The starting design is an 86-residue helical minibinder that rests mainly its first two helices against a loop-rich surface of its target, a thioredoxin family protein from Mycoplasmatota. Nothing here is measured: the structures and all effects on binding are computed.

Target sequence: MELKKIEITDFEKKLQTATKPILGIFFATWCPYCQENVPEVQAYLESSKLKGDAYLIQVENEMDVWAQDGEKKWALEVVPTYRIYDKNKLVWDQSGPVKPEKLVKALQNRFTK

Starting binder: GNRAEEALEEREYEKLEAMLRSFLSNAVRGDREYIREMVRNMAGQLSREGLEIFRRLLPKFEEKYKNDPRYRRAIELIMELLEELQ

Binder Met19, Phe23, Asn26, Met38 and Asn41 gather around target Trp30. Helix 1 also lies against target Trp66, and helix 2 covers target Pro32. Every mutation is made in the binder, on the working design, meaning the best so far.

## Round 1

Problem: With Lys15 to Glu, Met19 to Ile, Ser25 to Asn and Gln45 to Glu, where does the variant land relative to the start?

Solution: Far below it in predicted binding. Glu45 loses the hydrogen bonds to target Thr29, Ile19 leaves target Trp30, and Asn25 trades target Trp66 for Gln68. Any of these could contribute.

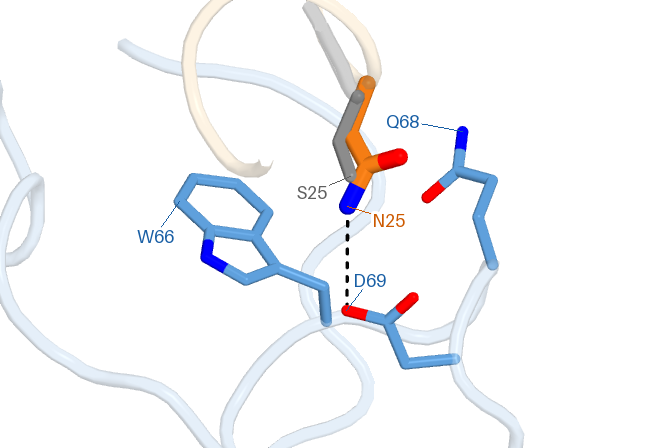
Ser25 to Asn near target Trp66, Gln68 and Asp69, with the old side chain gray, the new orange and target residues blue. In every panel, a dashed line is a polar contact in that particular model; the discussion ignores those that don't recur across predictions.

## Round 2

Problem: What would you anticipate from Asn26 to Val, Glu37 to Ile, Gln45 to Leu and Tyr71 to Arg?

Solution: A steep predicted decline. The nonpolar side chains at 26 and 45 cannot keep the hydrogen bonds to target Val79 and Thr29. A salt bridge from Arg71 to target Asp69 apparently cannot compensate.

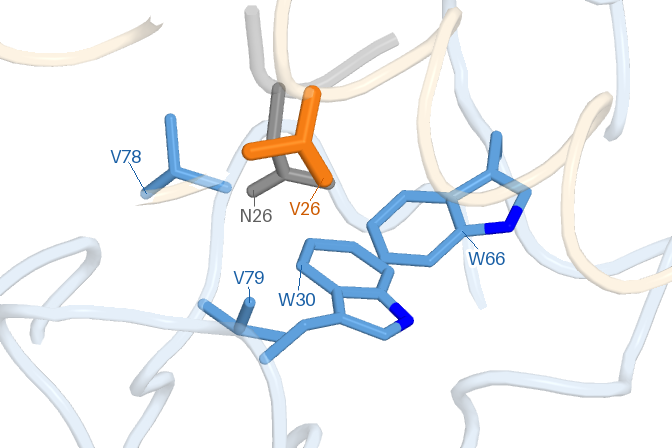
Asn26 to Val among target Trp30, Trp66, Val78 and Val79.

## Round 3

Problem: What do Glu14 to Asp, Lys15 to Phe, Ser25 to Asp and Arg29 to Glu do to affinity?

Solution: They lower predicted affinity sharply. Glu29 loses the salt bridge and hydrogen bond to target Glu77, while Asp25 sits near target Asp69. This acidic patch probably disfavors added negative charge.

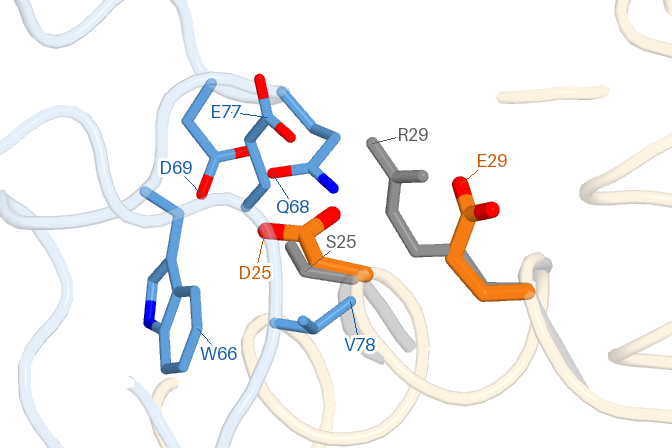
Ser25 to Asp and Arg29 to Glu near target Asp69 and Glu77.

## Round 4

Problem: True or false: Ser22 to Val, Tyr34 to Phe, Asn41 to Val and Arg70 to Ser together weaken binding?

Solution: True; predicted binding is far weaker. The variant cannot be placed reliably, so its contacts are unknown. Removing groups that hydrogen-bond to target Glu60, Tyr33, Trp30 and Gln35 is a plausible cause.

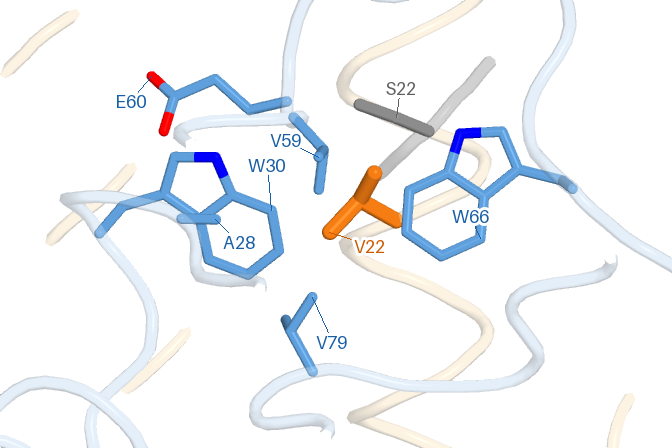
Ser22 to Val with target Trp30, Glu60 and Trp66.

## Round 5

Problem: Give a verdict on Ser25 to Asn with Glu83 to Arg: tighter, looser or the same?

Solution: Tighter, as modelled, and this becomes the working design. Asn25 leaves target Trp66 to lie against Gln68 and hydrogen-bond to Asp69. Position 83 has no lasting target contact, making Asn25 the likelier contributor.

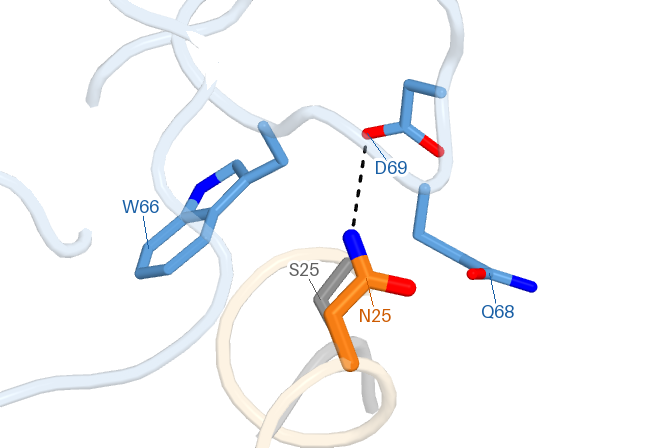
Ser25 to Asn beside target Trp66, Gln68 and Asp69.

## Round 6

Problem: What verdict would you give Glu14 to Lys, Ala18 to Gly, Asn25 to Ser and Tyr65 to Glu?

Solution: Unfavorable; predicted binding drops. Gly18 only grazes target Asn61 and Met63, where alanine's methyl sits snugly, and glycine may also loosen the helix. Ser25 still hydrogen-bonds to target Asp69.

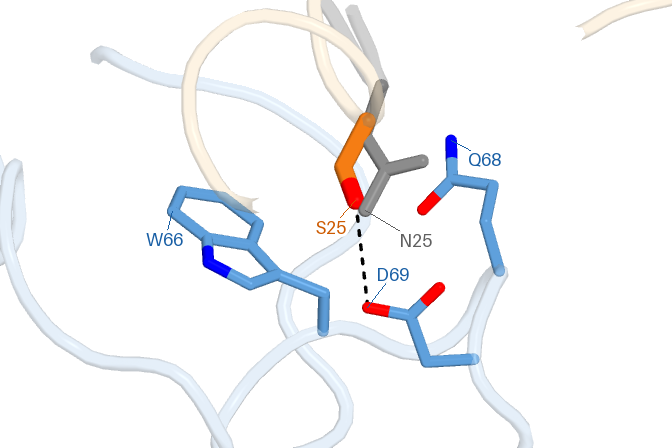
Asn25 to Ser beside target Trp66, Gln68 and Asp69.

## Round 7

Problem: Where does Ser22 to Gly with Tyr34 to Ile land relative to the working design?

Solution: Far below it, by prediction. Gly22 gives up hydrogen bonds to target Glu60 and Trp66. Ile34 still touches target Tyr33, but loses the bond to its backbone and the packing against target Pro32.

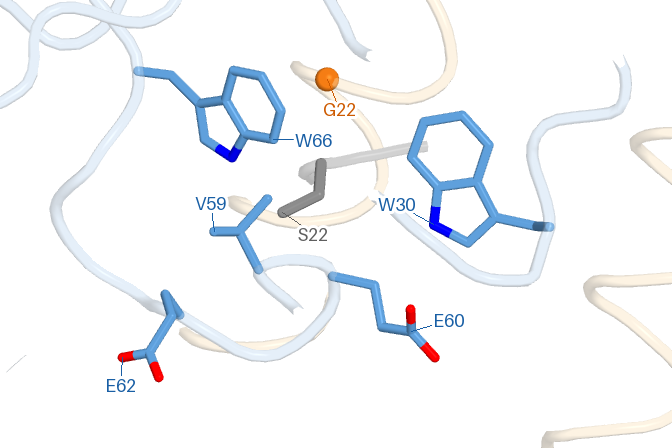
Ser22 to Gly near target Trp30, Glu60 and Trp66.

## Round 8

Problem: If you try Asn26 to Thr and Glu37 to Met, what do you anticipate?

Solution: A large decline in computed binding. Met37 keeps contact with target Pro32, but Thr26 retains only target Trp30, losing Trp66, Val78 and the Val79 backbone bond. Threonine is polar, yet probably too short.

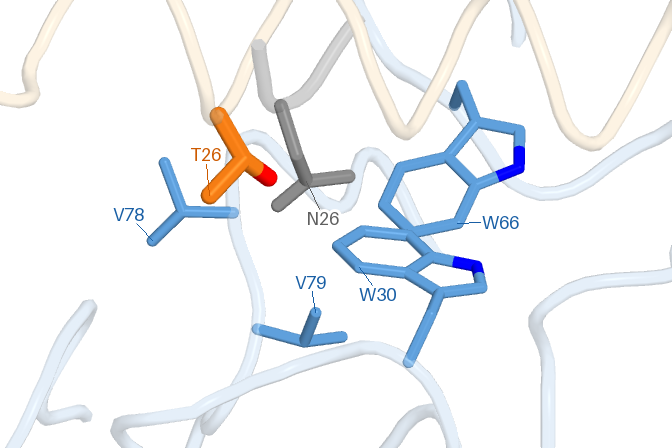
Asn26 to Thr among target Trp30, Trp66, Val78 and Val79.

## Round 9

Problem: What do Ser22 to Gly and Asn25 to Leu do to affinity?

Solution: They raise predicted affinity, and both carry forward. Leu25 exchanges the hydrogen bond to target Asp69 for broader packing across Trp66, Gln68 and Glu77. Gly22 again sheds serine's hydrogen bonds, so these appear dispensable, at least alongside leucine.

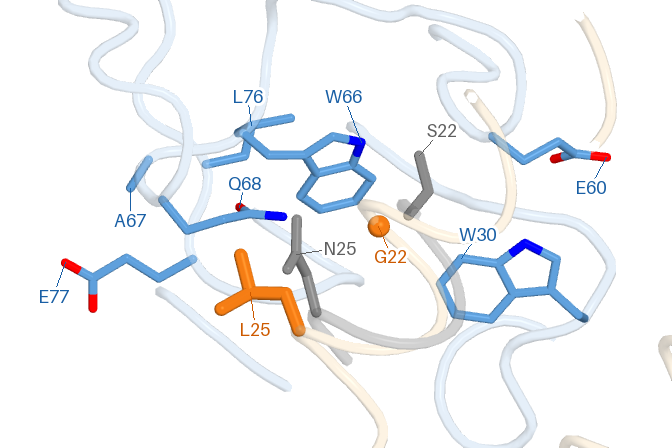
Asn25 to Leu and Ser22 to Gly near target Trp66, Gln68 and Glu77.

## Round 10

Problem: True or false: Lys15 to Glu with Glu37 to Arg binds less tightly than the working design?

Solution: False; predicted binding is roughly equal, and neither is kept. Arg37 adds a salt bridge to target Glu36, while Glu15 draws back from target Asn61. The effects may cancel, or both be small.

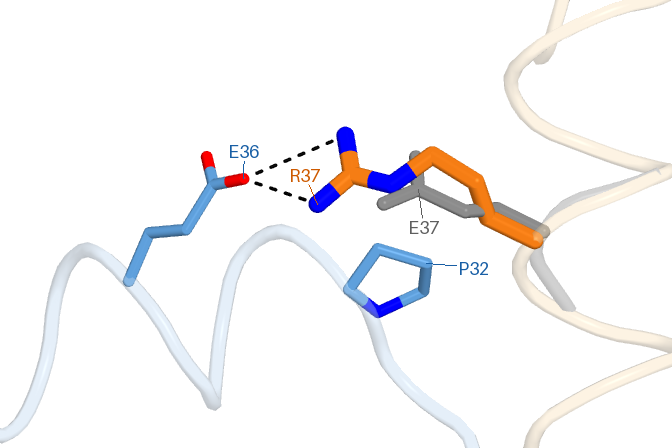
Glu37 to Arg beside target Pro32 and Glu36.

## Round 11

Problem: Tighter, looser or the same with Lys15 to Glu, Glu17 to Arg, Met19 to Asn and Arg21 to Ile?

Solution: Tighter in the prediction, so all four join the working design. Where methionine simply leans on target Trp30, Asn19 hydrogen-bonds to target Trp30 and Asn61, and its backbone bonds to that of target Glu60. Ile21 swaps a salt bridge with target Asp69 for packing against Trp66 and Gln68, and binder Met42 reaches target Trp30. No single mutation can be credited.

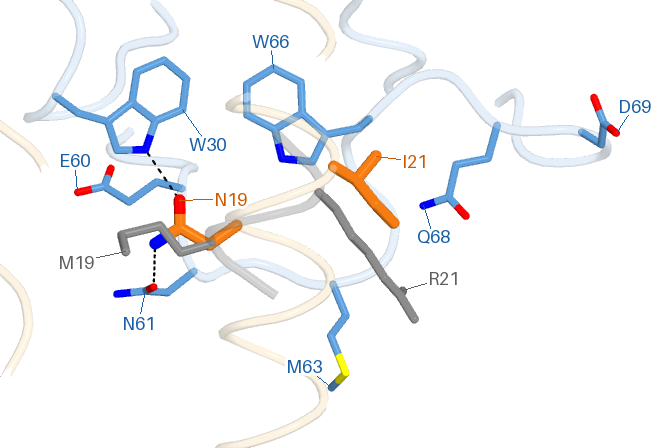
Met19 to Asn and Arg21 to Ile near target Trp30, Asn61, Trp66 and Gln68.

## Round 12

Problem: What is your verdict on Asn19 to Ala, Leu25 to Arg, Glu37 to Arg and Gln45 to Glu?

Solution: Strongly unfavorable for predicted binding. Ala19 loses asparagine's hydrogen bonds, and Glu45 loses the bond to target Thr29's backbone while sitting near acidic target Glu60. These costs seem to outweigh new salt bridges from Arg25 and Arg37 to target Glu77 and Glu36.

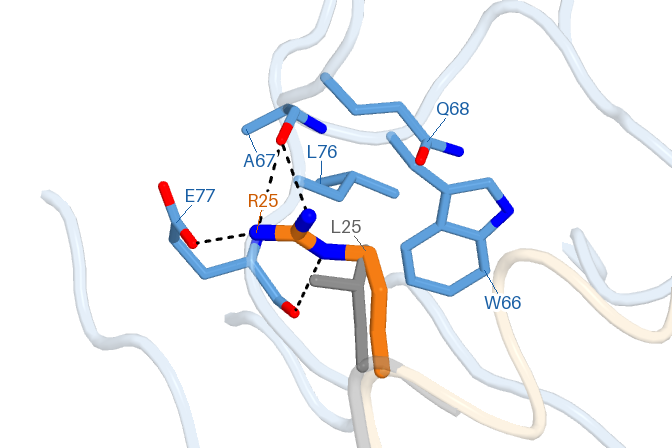
Leu25 to Arg near target Trp66, Ala67 and Glu77.

## Round 13

Problem: Where do Glu14 to Leu, Tyr34 to Val, Leu51 to Ile and Leu57 to Ile leave the variant?

Solution: Below the working design in predicted binding. Leu14 gains packing against target Met63, but Val34 loses target Pro32 and the Tyr33 backbone bond. Positions 51 and 57 lie off the interface.

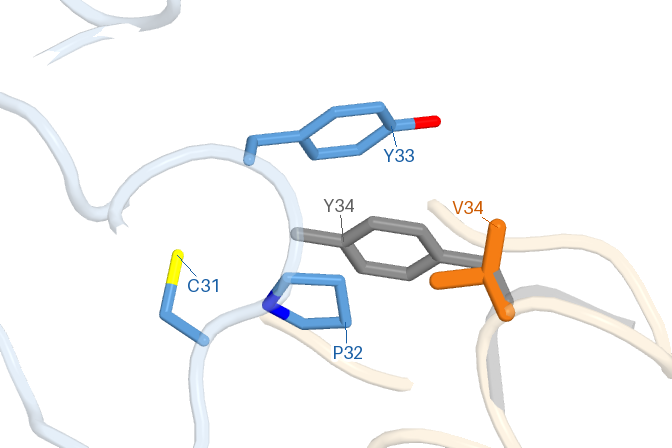
Tyr34 to Val beside target Pro32 and Tyr33.

## Round 14

Problem: What would you expect from Tyr34 to Ile with Glu37 to Arg?

Solution: A predicted decline. Arg37 again pairs with target Glu36, but Ile34 lacks tyrosine's contact with target Pro32 and its hydrogen bond to target Tyr33.

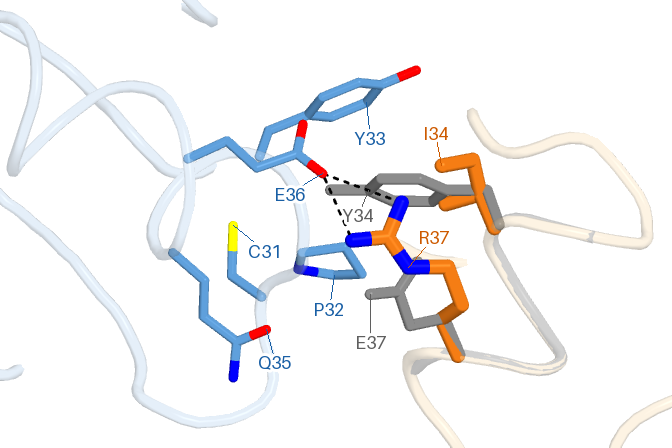
Tyr34 to Ile and Glu37 to Arg near target Pro32, Tyr33 and Glu36.

## Round 15

Problem: What do Asn2 to Ser and Tyr34 to Ile do to affinity?

Solution: They lower modelled affinity. Position 2 does not engage the target, while Ile34 loses the same contacts as before. This suggests that tyrosine's ring and hydroxyl supply what a branched aliphatic side chain cannot.

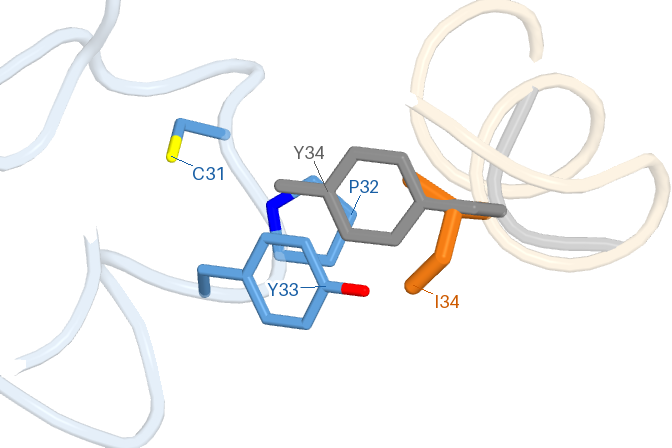
Tyr34 to Ile beside target Cys31, Pro32 and Tyr33.

## Round 16

Problem: True or false: Gly1 to Asn with Leu81 to Phe weakens binding?

Solution: False; predicted binding is about level, and the working design stands. Neither position holds a contact with the target before or after.

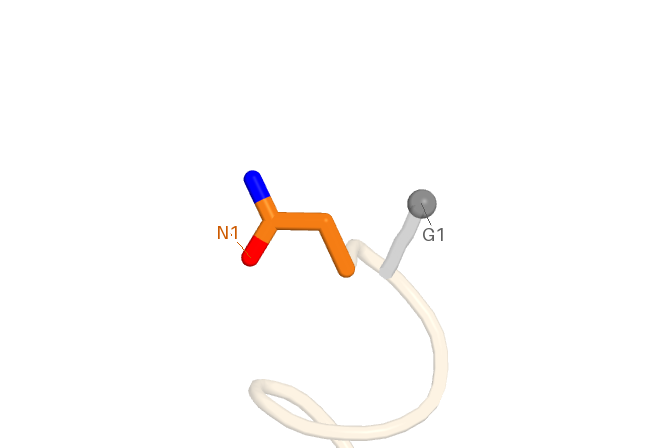
Gly1 to Asn, with the old binder overlaid on the new pose and no target residue near enough to draw.

## What the target wants

The best design comes from round 11 and is predicted to bind far better than the start. It carries Glu15, Arg17, Asn19, Ile21, Gly22, Leu25 and Arg83.

Final binder: GNRAEEALEEREYEELRANLIGFLLNAVRGDREYIREMVRNMAGQLSREGLEIFRRLLPKFEEKYKNDPRYRRAIELIMELLRELQ

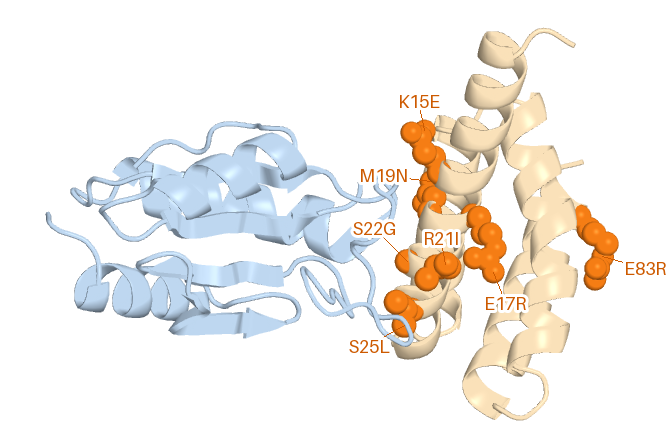
The final complex, with the target pale blue, the binder pale orange and side chains that differ from the start as orange spheres.

The predictions favor nonpolar cover for the target's two interface tryptophans: binder Phe23, Met38 and Met42 on target Trp30, and binder Ile21 and Leu25 on target Trp66. Around these, they favor neutral amides at binder positions 19, 26, 41 and 45, which hydrogen-bond to the target's loops. They also favor keeping binder Ala18 against target Met63, binder Arg29 paired with target Glu77, and binder Tyr34 across target Pro32 and Tyr33.

Variants fare worse when they remove those amides, replace Tyr34, or put acidic side chains at binder positions 25, 29 or 45, and extra salt bridges do not rescue them. Because the mutations come in groups, each single-position preference remains an inference.